The target is RNA 2',3'-cyclic phosphodiesterase from Burkholderiales.

Target sequence: MSADQARLFVALWPAPDVRAALRDWRDAWTWPSSSSPVRTEQLHVTLHFLGNVARERVPELVAGLSVPFEPFELEFGHPELWHGGIAVLAPDVVPQPLLDLHASIGAALEGVGMTPEGRPYKPHVTMGRRAGNAVAPAAGPAIRWQIDGYALMESKLGAGSEYGVVQHYK

Starting binder sequence: SREAREIFDDYAEPLALQLGYEDDDDPDVREFRAIWRAAENGESYETAAERLQRVYNRYIRRRRRARAQ

This is the structural model for those sequences.
Amino acid sequence: MSADQARLFVALWPAPDVRAALRDWRDAWTWPSSSSPVRTEQLHVTLHFLGNVARERVPELVAGLSVPFEPFELEFGHPELWHGGIAVLAPDVVPQPLLDLHASIGAALEGVGMTPEGRPYKPHVTMGRRAGNAVAPAAGPAIRWQIDGYALMESKLGAGSEYGVVQHYK
Amino acid sequence: SREAREIFDDYAEPLALQLGYEDDDDPDVREFRAIWRAAENGESYETAAERLQRVYNRYIRRRRRARAQ
Repeated sequence: MSADQARLFVALWPAPDVRAALRDWRDAWTWPSSSSPVRTEQLHVTLHFLGNVARERVPELVAGLSVPFEPFELEFGHPELWHGGIAVLAPDVVPQPLLDLHASIGAALEGVGMTPEGRPYKPHVTMGRRAGNAVAPAAGPAIRWQIDGYALMESKLGAGSEYGVVQHYK
Repeated sequence: SREAREIFDDYAEPLALQLGYEDDDDPDVREFRAIWRAAENGESYETAAERLQRVYNRYIRRRRRARAQ
């Protein structure tokens, strides 16, 4: 992996109170020792996974991913276990403004020469990986998340596998 | 290595989501499963992460062509 590339994604990035609520619900699961619960500082909703992007293109992405944004509320939700052992928290209702935001950012990605993922968008918070035998809490949470913006994020190696904010958008 | 596993994890979830709409006999589904099984059975995460990135990029190109039709 070249040092001149950045592994990027666009995300809804939770404020501390929402992050704490997501953490608390994650911790109510029973996680087998073989599983990998997602660390608190990494909890998020992905809008678009971009993969590896040349660092020289990052300024173009920063400028090009600014789209009109109307605040909305996102409410979670219920547990799901997806193929490949991915345990998630999913919303019971996907708000139309979230679908609109995802589509607007997709169009912006095409405008900067990137191909967005083509399958229907499934918003979620990943709770754990390698988690096929994890046991979800009996009740889903009632987490209300006021969405006031989105962010371009980098998945950084080395420093404890941290996600860094490249740019916030409102 | 830990870094390779992180790259593996970053690609595995988006690929699994995209492939969830394909049949079990789809060639990319089969290759994804083979990569995952090999990693479980001790194949290096460096190799597995590299293979996942290639499958992801190939699948995204495949989907772009299908959307254009």

Every structure here is computed, and every verdict on binding comes from a prediction of the interface, not from a measurement.

The first candidate puts E3->L and Y56->W in the binder, and is likely a poorer binder than the starting design, our template. L3 rests against target L157, as the glutamate does. W56 still covers target F49 and E117, but gives up the tyrosine's hydrogen bond to E117, and binder Q18, I60 and R63 lose contacts with the same target loop. Either substitution could be responsible.

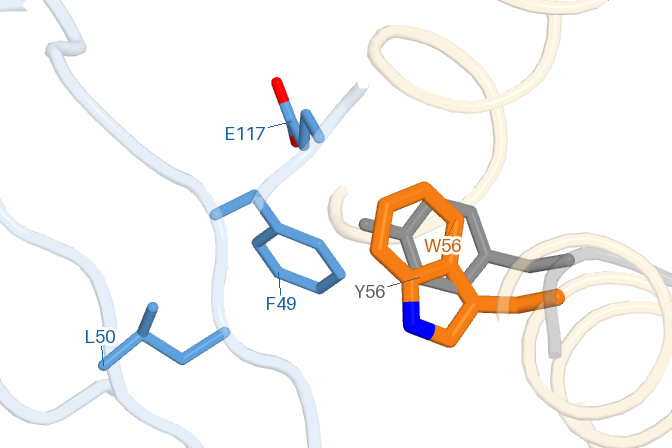
Y56->W beside target F49, L50 and E117, with the old side chain gray, the new one orange and target residues blue. Throughout, dashed lines are the polar contacts of just the one model drawn; only those that persist from model to model count as bonds in the text.

Judged against the template, R5->Y, D10->L and E13->H are predicted to diminish binding greatly. The model cannot place this candidate reliably. In the template, all three sit on the binder's first helix: R5 hydrogen-bonds to target S36, D10 pairs with target R7, and E13 pairs with target R129 while hydrogen-bonding to H124 and T126. Removing acids that face arginines is a plausible cause.

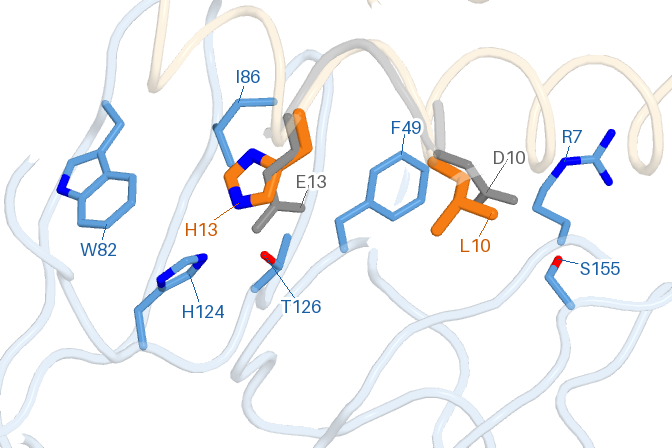
E13->H and D10->L, with target R7, I86, H124, T126 and S155.

With E3->R and E22->L, predicted binding suffers. R3 only grazes target L157, and L22, in a binder loop, loses the glutamate's faint contact with target R119. Binder E6 also loses its hydrogen bond to target S161. Both substitutions remove negative charge, which may be unhelpful against an arginine-rich site.

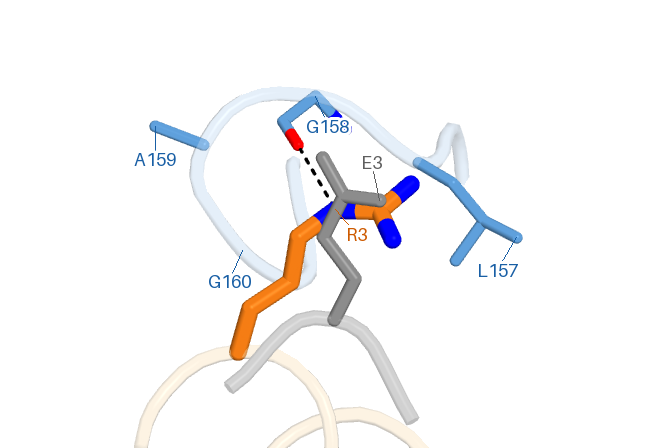
E3->R near target L157 to G160, with the old binder overlaid on the new pose.

A16->E and Y56->W together make a likely better binder than the template. E16 reaches across from the first helix to lie against target H83 and I86, which alanine only brushes. W56 again covers target F49 and E117 without the hydrogen bond, while binder Q18 gains one to E117. Since W56 also appears in a poorer candidate, it does not guarantee improvement. This candidate becomes the template, carrying both substitutions.

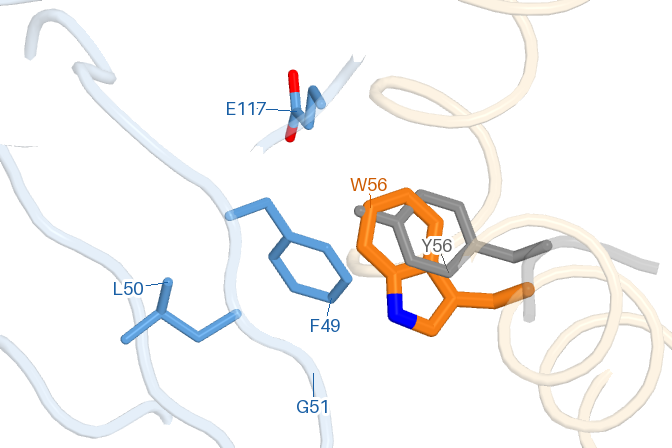
Y56->W with target F49, L50, G51 and E117.

Against this new template, L17->G and Y45->R are expected to weaken binding severely. No dependable complex emerges. In the template, binder L17 leans on target W82, and binder Y45 lies at the edge of target R130. Glycine tends to destabilize a helix, and R45 could bring positive charges together, so either may be at fault.

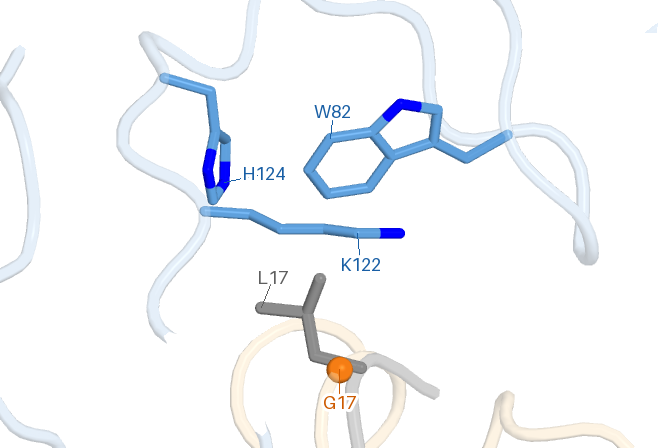
L17->G near target W82, K122 and H124, with the variant overlaid on the template's pose.

As for E6->I, I7->L and Y11->S, modelled binding suffers badly. The candidate finds no convincing position on the target. Binder E6 normally hydrogen-bonds to target S161, and binder I7 touches target R7 and L157. Binder Y11 spreads its ring over target R7, F49 and G51 and hydrogen-bonds to N52. Serine cannot fill that space, making it the natural suspect, though it is not tested alone.

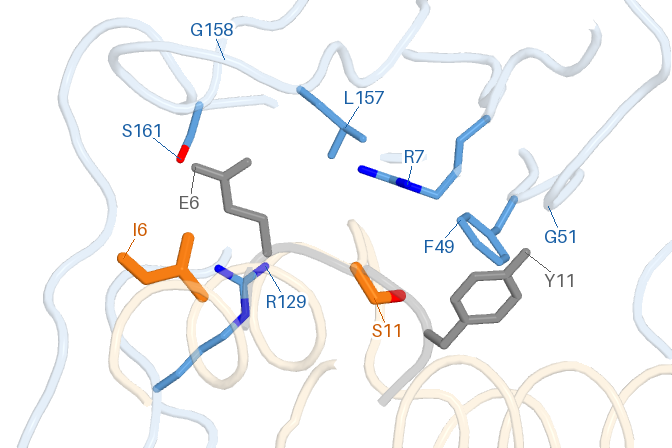
Y11->S and E6->I near target R7, F49, G51 and S161, with the variant overlaid on the template's pose.

With L17->I and I60->L, the binder is likely on par with the template. I17 keeps the contact with target W82, and position 60, on the third helix, skims target T115 with either side chain. These swaps preserve size and hydrophobicity, which probably explains the tolerance. The template stays.

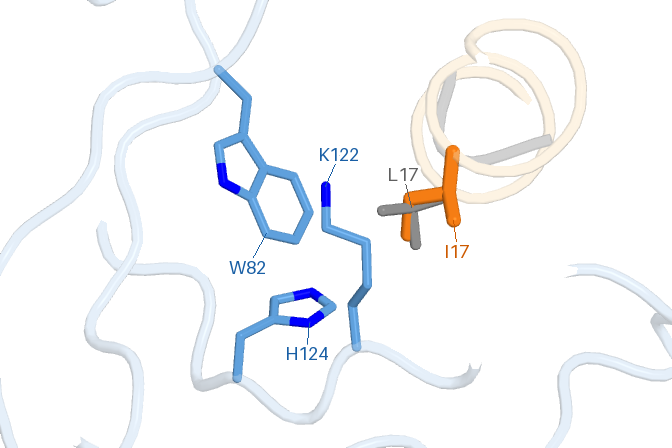
L17->I with target W82, K122 and H124.

Compared with the template, R5->L and E16->D confer much weaker predicted binding. L5 lies against target R130, removing a meeting of positive charges. The shorter D16 leaves target H83 and engages T126 and R129, the partners of binder E13. The whole binder moves, losing contacts from its E3 and E6 to target L157 and S161. A new salt bridge apparently need not make up for a displaced helix.

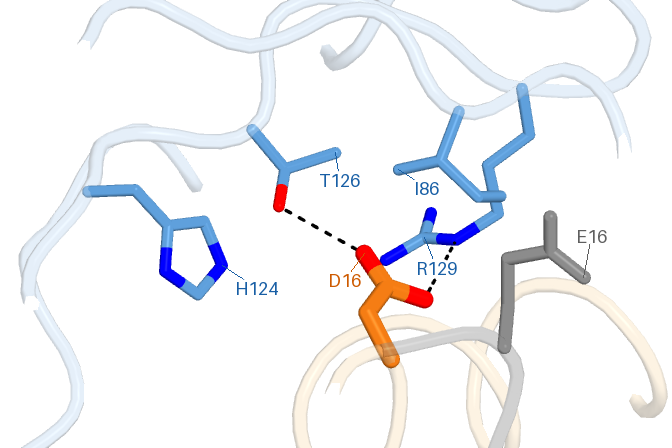
E16->D near target I86, H124, T126 and R129, with the old binder overlaid on the new pose.

On the matter of E6->A and L17->A, predicted binding is essentially unaffected. A6 loses the hydrogen bond to target S161, and A17 makes only light contact with target W82, while binder R33, W36 and I60 pick up contacts elsewhere. Neither original side chain seems essential. The earlier failure with G17 therefore points toward glycine's flexibility or the accompanying R45, more than toward lost bulk. The template is kept.

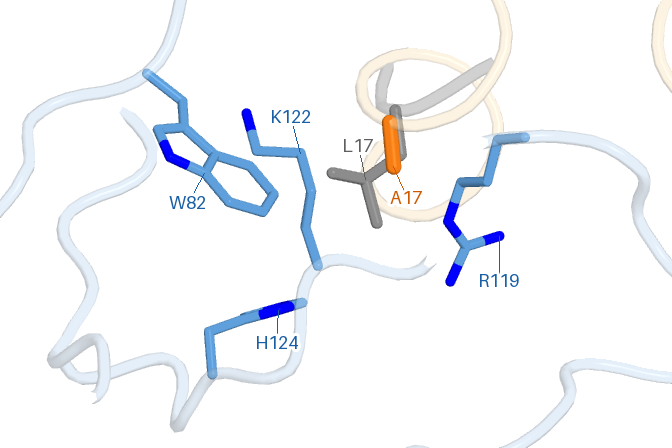
L17->A with target W82, R119, K122 and H124.

R5->K and R64->A give a binder that is likely level with the template. K5 keeps a positive charge near target R130 and now touches it. A64 trades a hydrogen bond to target T115 for simple contact, suggesting that this bond contributes little. Neither substitution is carried forward.

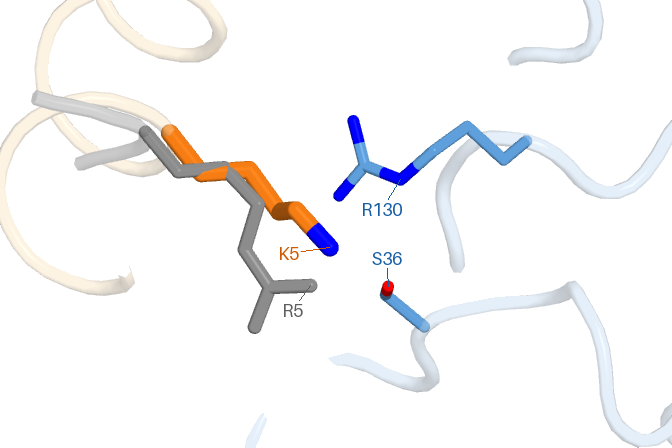
R5->K with target S36 and R130.

Judged against the template, R5->E, E13->D and W36->L diminish computed binding. E5 turns repulsion into a salt bridge with target R130. D13 still reaches target T126 and R129, but no longer H124 or I86. On the second helix, L36 loses most of the tryptophan's contact with target G84 and I86, and binder Y11 lets go of target G51 and N52. The shorter side chains may cost more than the new charge pair returns.

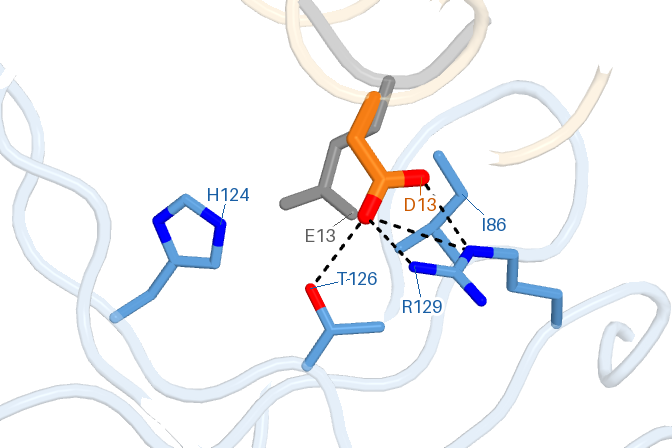
E13->D with target I86, H124, T126 and R129.

When E13->S and Y21->T are introduced, predicted binding falls sharply. The model offers no trustworthy arrangement. Serine has neither the reach nor the charge to replace binder E13 among target H124, T126 and R129, and threonine removes the ring that meets target H83 in the template. Suspicion of position 13 grows, although it has never changed alone.

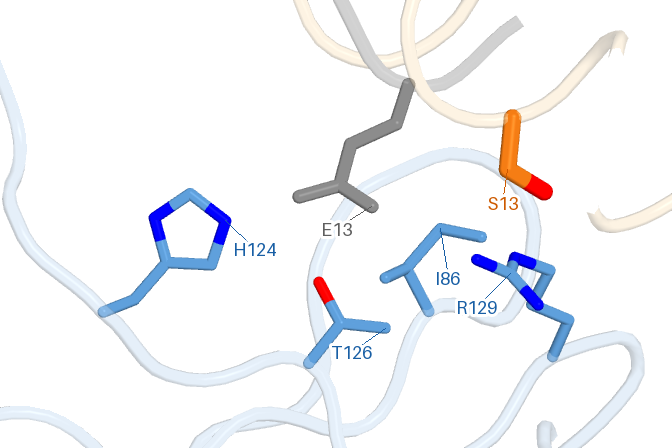
E13->S with target I86, H124, T126 and R129.

Q18->N and E22->H yield a likely better binder than the template. N18 keeps hydrogen bonds to target E117 and the G118 backbone but withdraws from R119. H22 gives up a salt bridge to target R119 and has no lasting partner. Meanwhile, binder Y21 moves from target H83 onto R119 and P120. That rearrangement may help, but the contacts do not clearly explain the gain. Both substitutions enter the template.

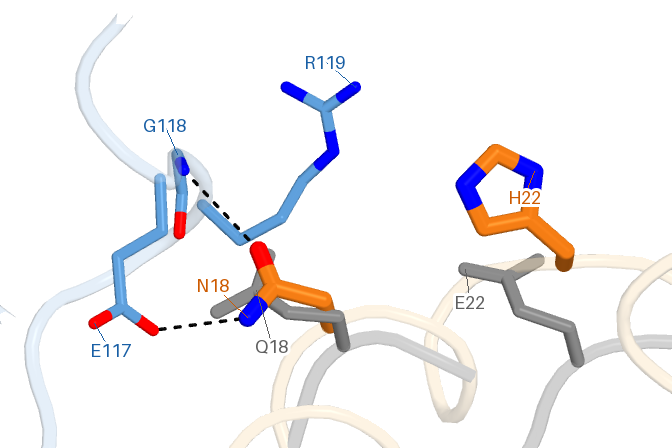
Q18->N and E22->H with target E117, G118 and R119.

Relative to that template, E3->Q, D10->E and E13->R are predicted to reduce binding greatly. Q3 touches target A159, and E10 preserves the salt bridge to target R7. R13, however, abandons target H124, T126 and R129 for F9, F49, T46 and Y163. The binder settles differently, with its Y11 leaving target F49. Reversing the charge opposite target R129 is the most plausible trigger.

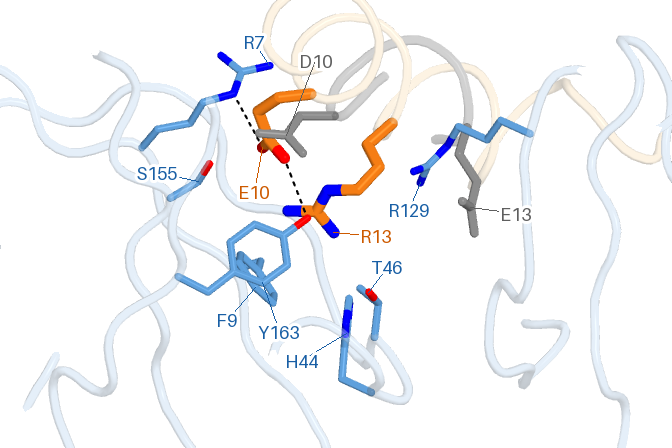
D10->E and E13->R with target R7, F9, T46, R129 and Y163.

With E3->D, D10->S and Y11->H, expected binding suffers heavily. D3 has no stable partner, S10 loses the salt bridge to target R7, and H11 leaves target F49, G51 and N52 for L157. The binder is displaced, and even its unchanged E13 loses target I86 and H124. Binder D10 and Y11 may thus help hold the first helix in register.

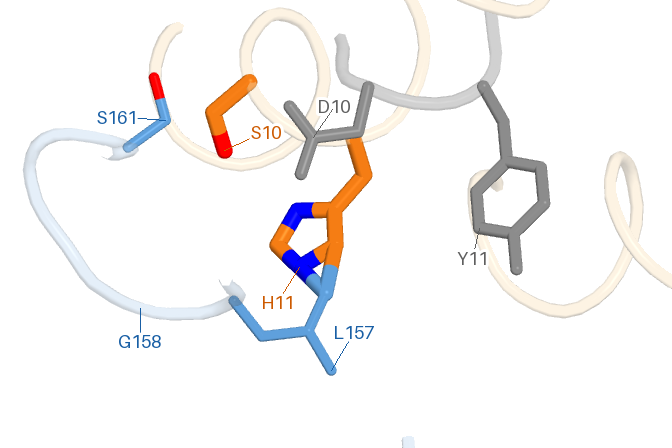
Y11->H and D10->S near target L157, G158 and S161, with the old binder overlaid on the new pose.

E16->H, Y45->E and R64->I make a likely poorer binder than the template. H16 touches target G84 and I86 as well as H83, E45 stays clear of the target, and I64 keeps the contact with target T115. Binder Y21 swings from target R119 and P120 back to H83, undoing the earlier move. This may contribute, though an earlier improved candidate also has Y21 on H83.

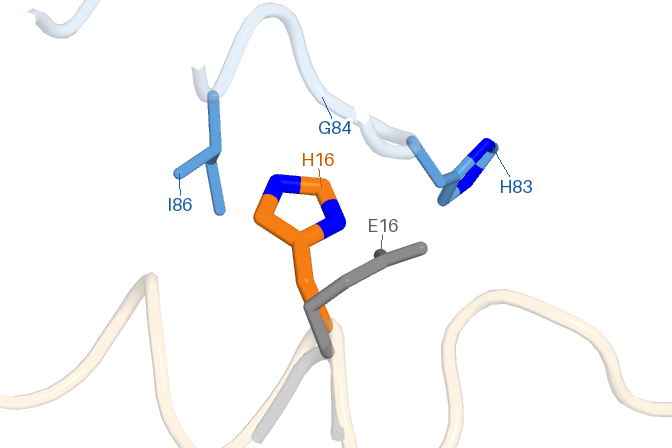
E16->H with target H83, G84 and I86.

Judged against the template, E6->Q, G20->S and R67->L improve predicted binding. Q6 stays against target S161 but now hydrogen-bonds to target Q42 and Y163, its amide being able both to donate and to accept. S20 has no persistent target contact, though replacing glycine may steady the helix. L67 gives up a salt bridge to target E110, while binder D10 gains contact with target F49. The credit cannot be divided, and all three join the template.

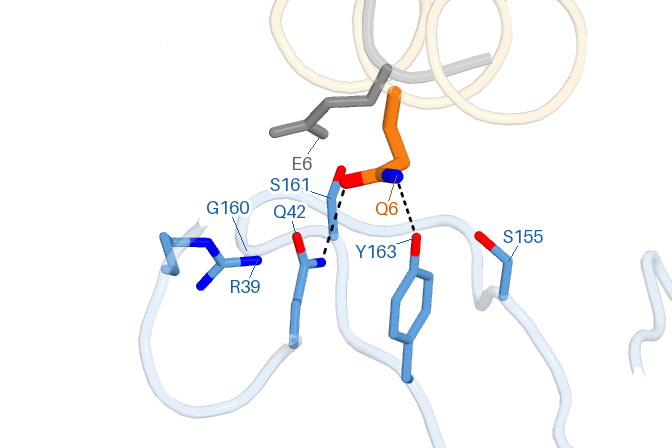
E6->Q with target R39, Q42, S155, S161 and Y163.

As for E16->Q and L67->Y, modelled binding is about unchanged. Q16 still lies against target H83 and I86, without the glutamate's hydrogen bond to H83, and Y67 makes no regular target contact. Since glutamine is tolerated while the aspartate and histidine candidates fare worse, length and shape may matter more than charge at position 16. The template stands.

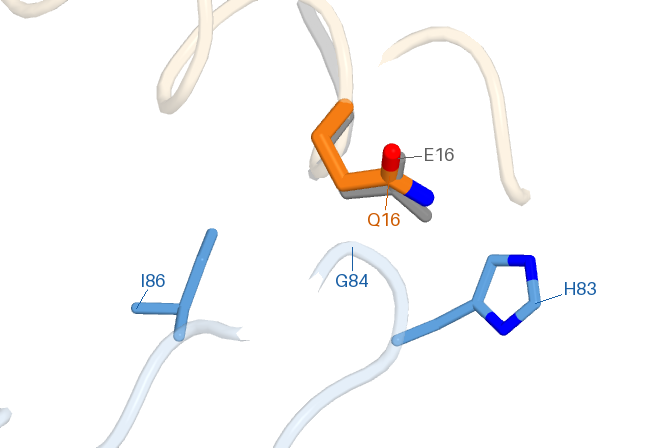
E16->Q with target H83, G84 and I86.

E13->A and Y21->W produce what is likely a far poorer binder than the template. No reliable binding position is found. Alanine removes the charge and hydrogen bonding that binder E13 offers target H124, T126 and R129, while tryptophan enlarges the ring that lies on target R119 and P120. The result fits the other losses at position 13, but W21 cannot be cleared.

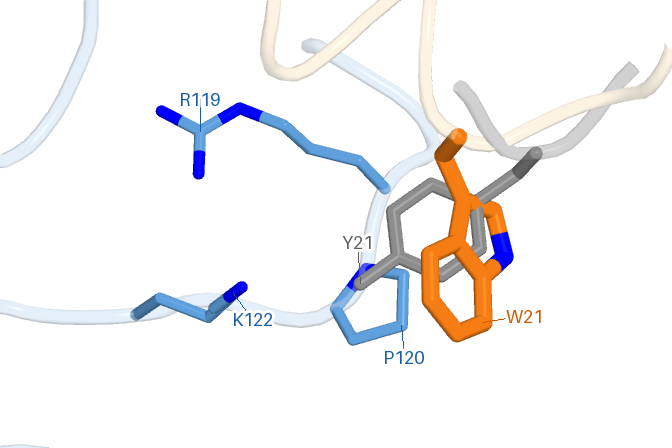
Y21->W near target R119, P120 and K122, with the variant overlaid on the template's pose.

The best design overall is the template carrying E6->Q, A16->E, Q18->N, G20->S, E22->H, Y56->W and R67->L. It is predicted to bind far better than the starting design, and its modelled interface is confident.

Final binder sequence: SREARQIFDDYAEPLELNLSYHDDDDPDVREFRAIWRAAENGESYETAAERLQRVWNRYIRRRRRALAQ

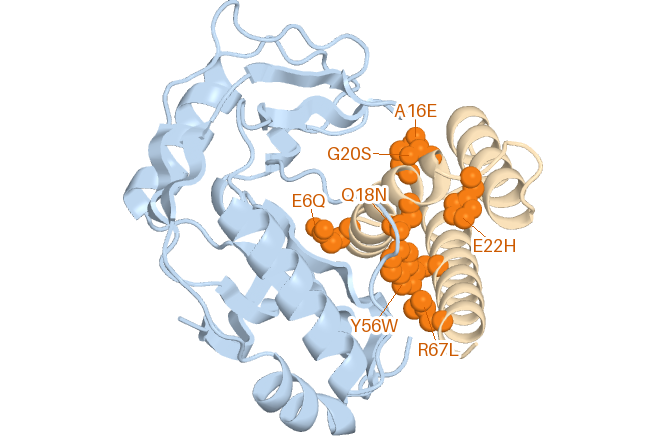
The whole final complex, with the target pale blue, the binder pale orange and the side chains that differ from the start as orange spheres.

The predictions favor a binder whose first helix presents acids to the target's arginines and an aromatic ring to its strands. Binder D10 pairs with target R7, binder Y11 covers target F49 and G51, and binder E13 has the length and charge to join target H124, T126 and R129. Every candidate that alters one of these fares worse, although always with other substitutions alongside.

Around that core, the favored binder has Q6 hydrogen-bonding to target Q42 and Y163, glutamate or glutamine at 16 against target H83 and I86, N18 bonding to target E117, and Y21 over target R119 and P120. Its W56 adds a broad ring against target F49 and E117. Binder position 17 accepts leucine, isoleucine or alanine beside target W82, and positions 60, 64 and 67 appear forgiving.

The predictions argue against shortening E13 or changing its charge, removing the acid at 10, shrinking the ring at 11, and, more tentatively, placing glycine in the middle of the first helix. They also caution against adding a salt bridge at the price of moving that helix from its core contacts.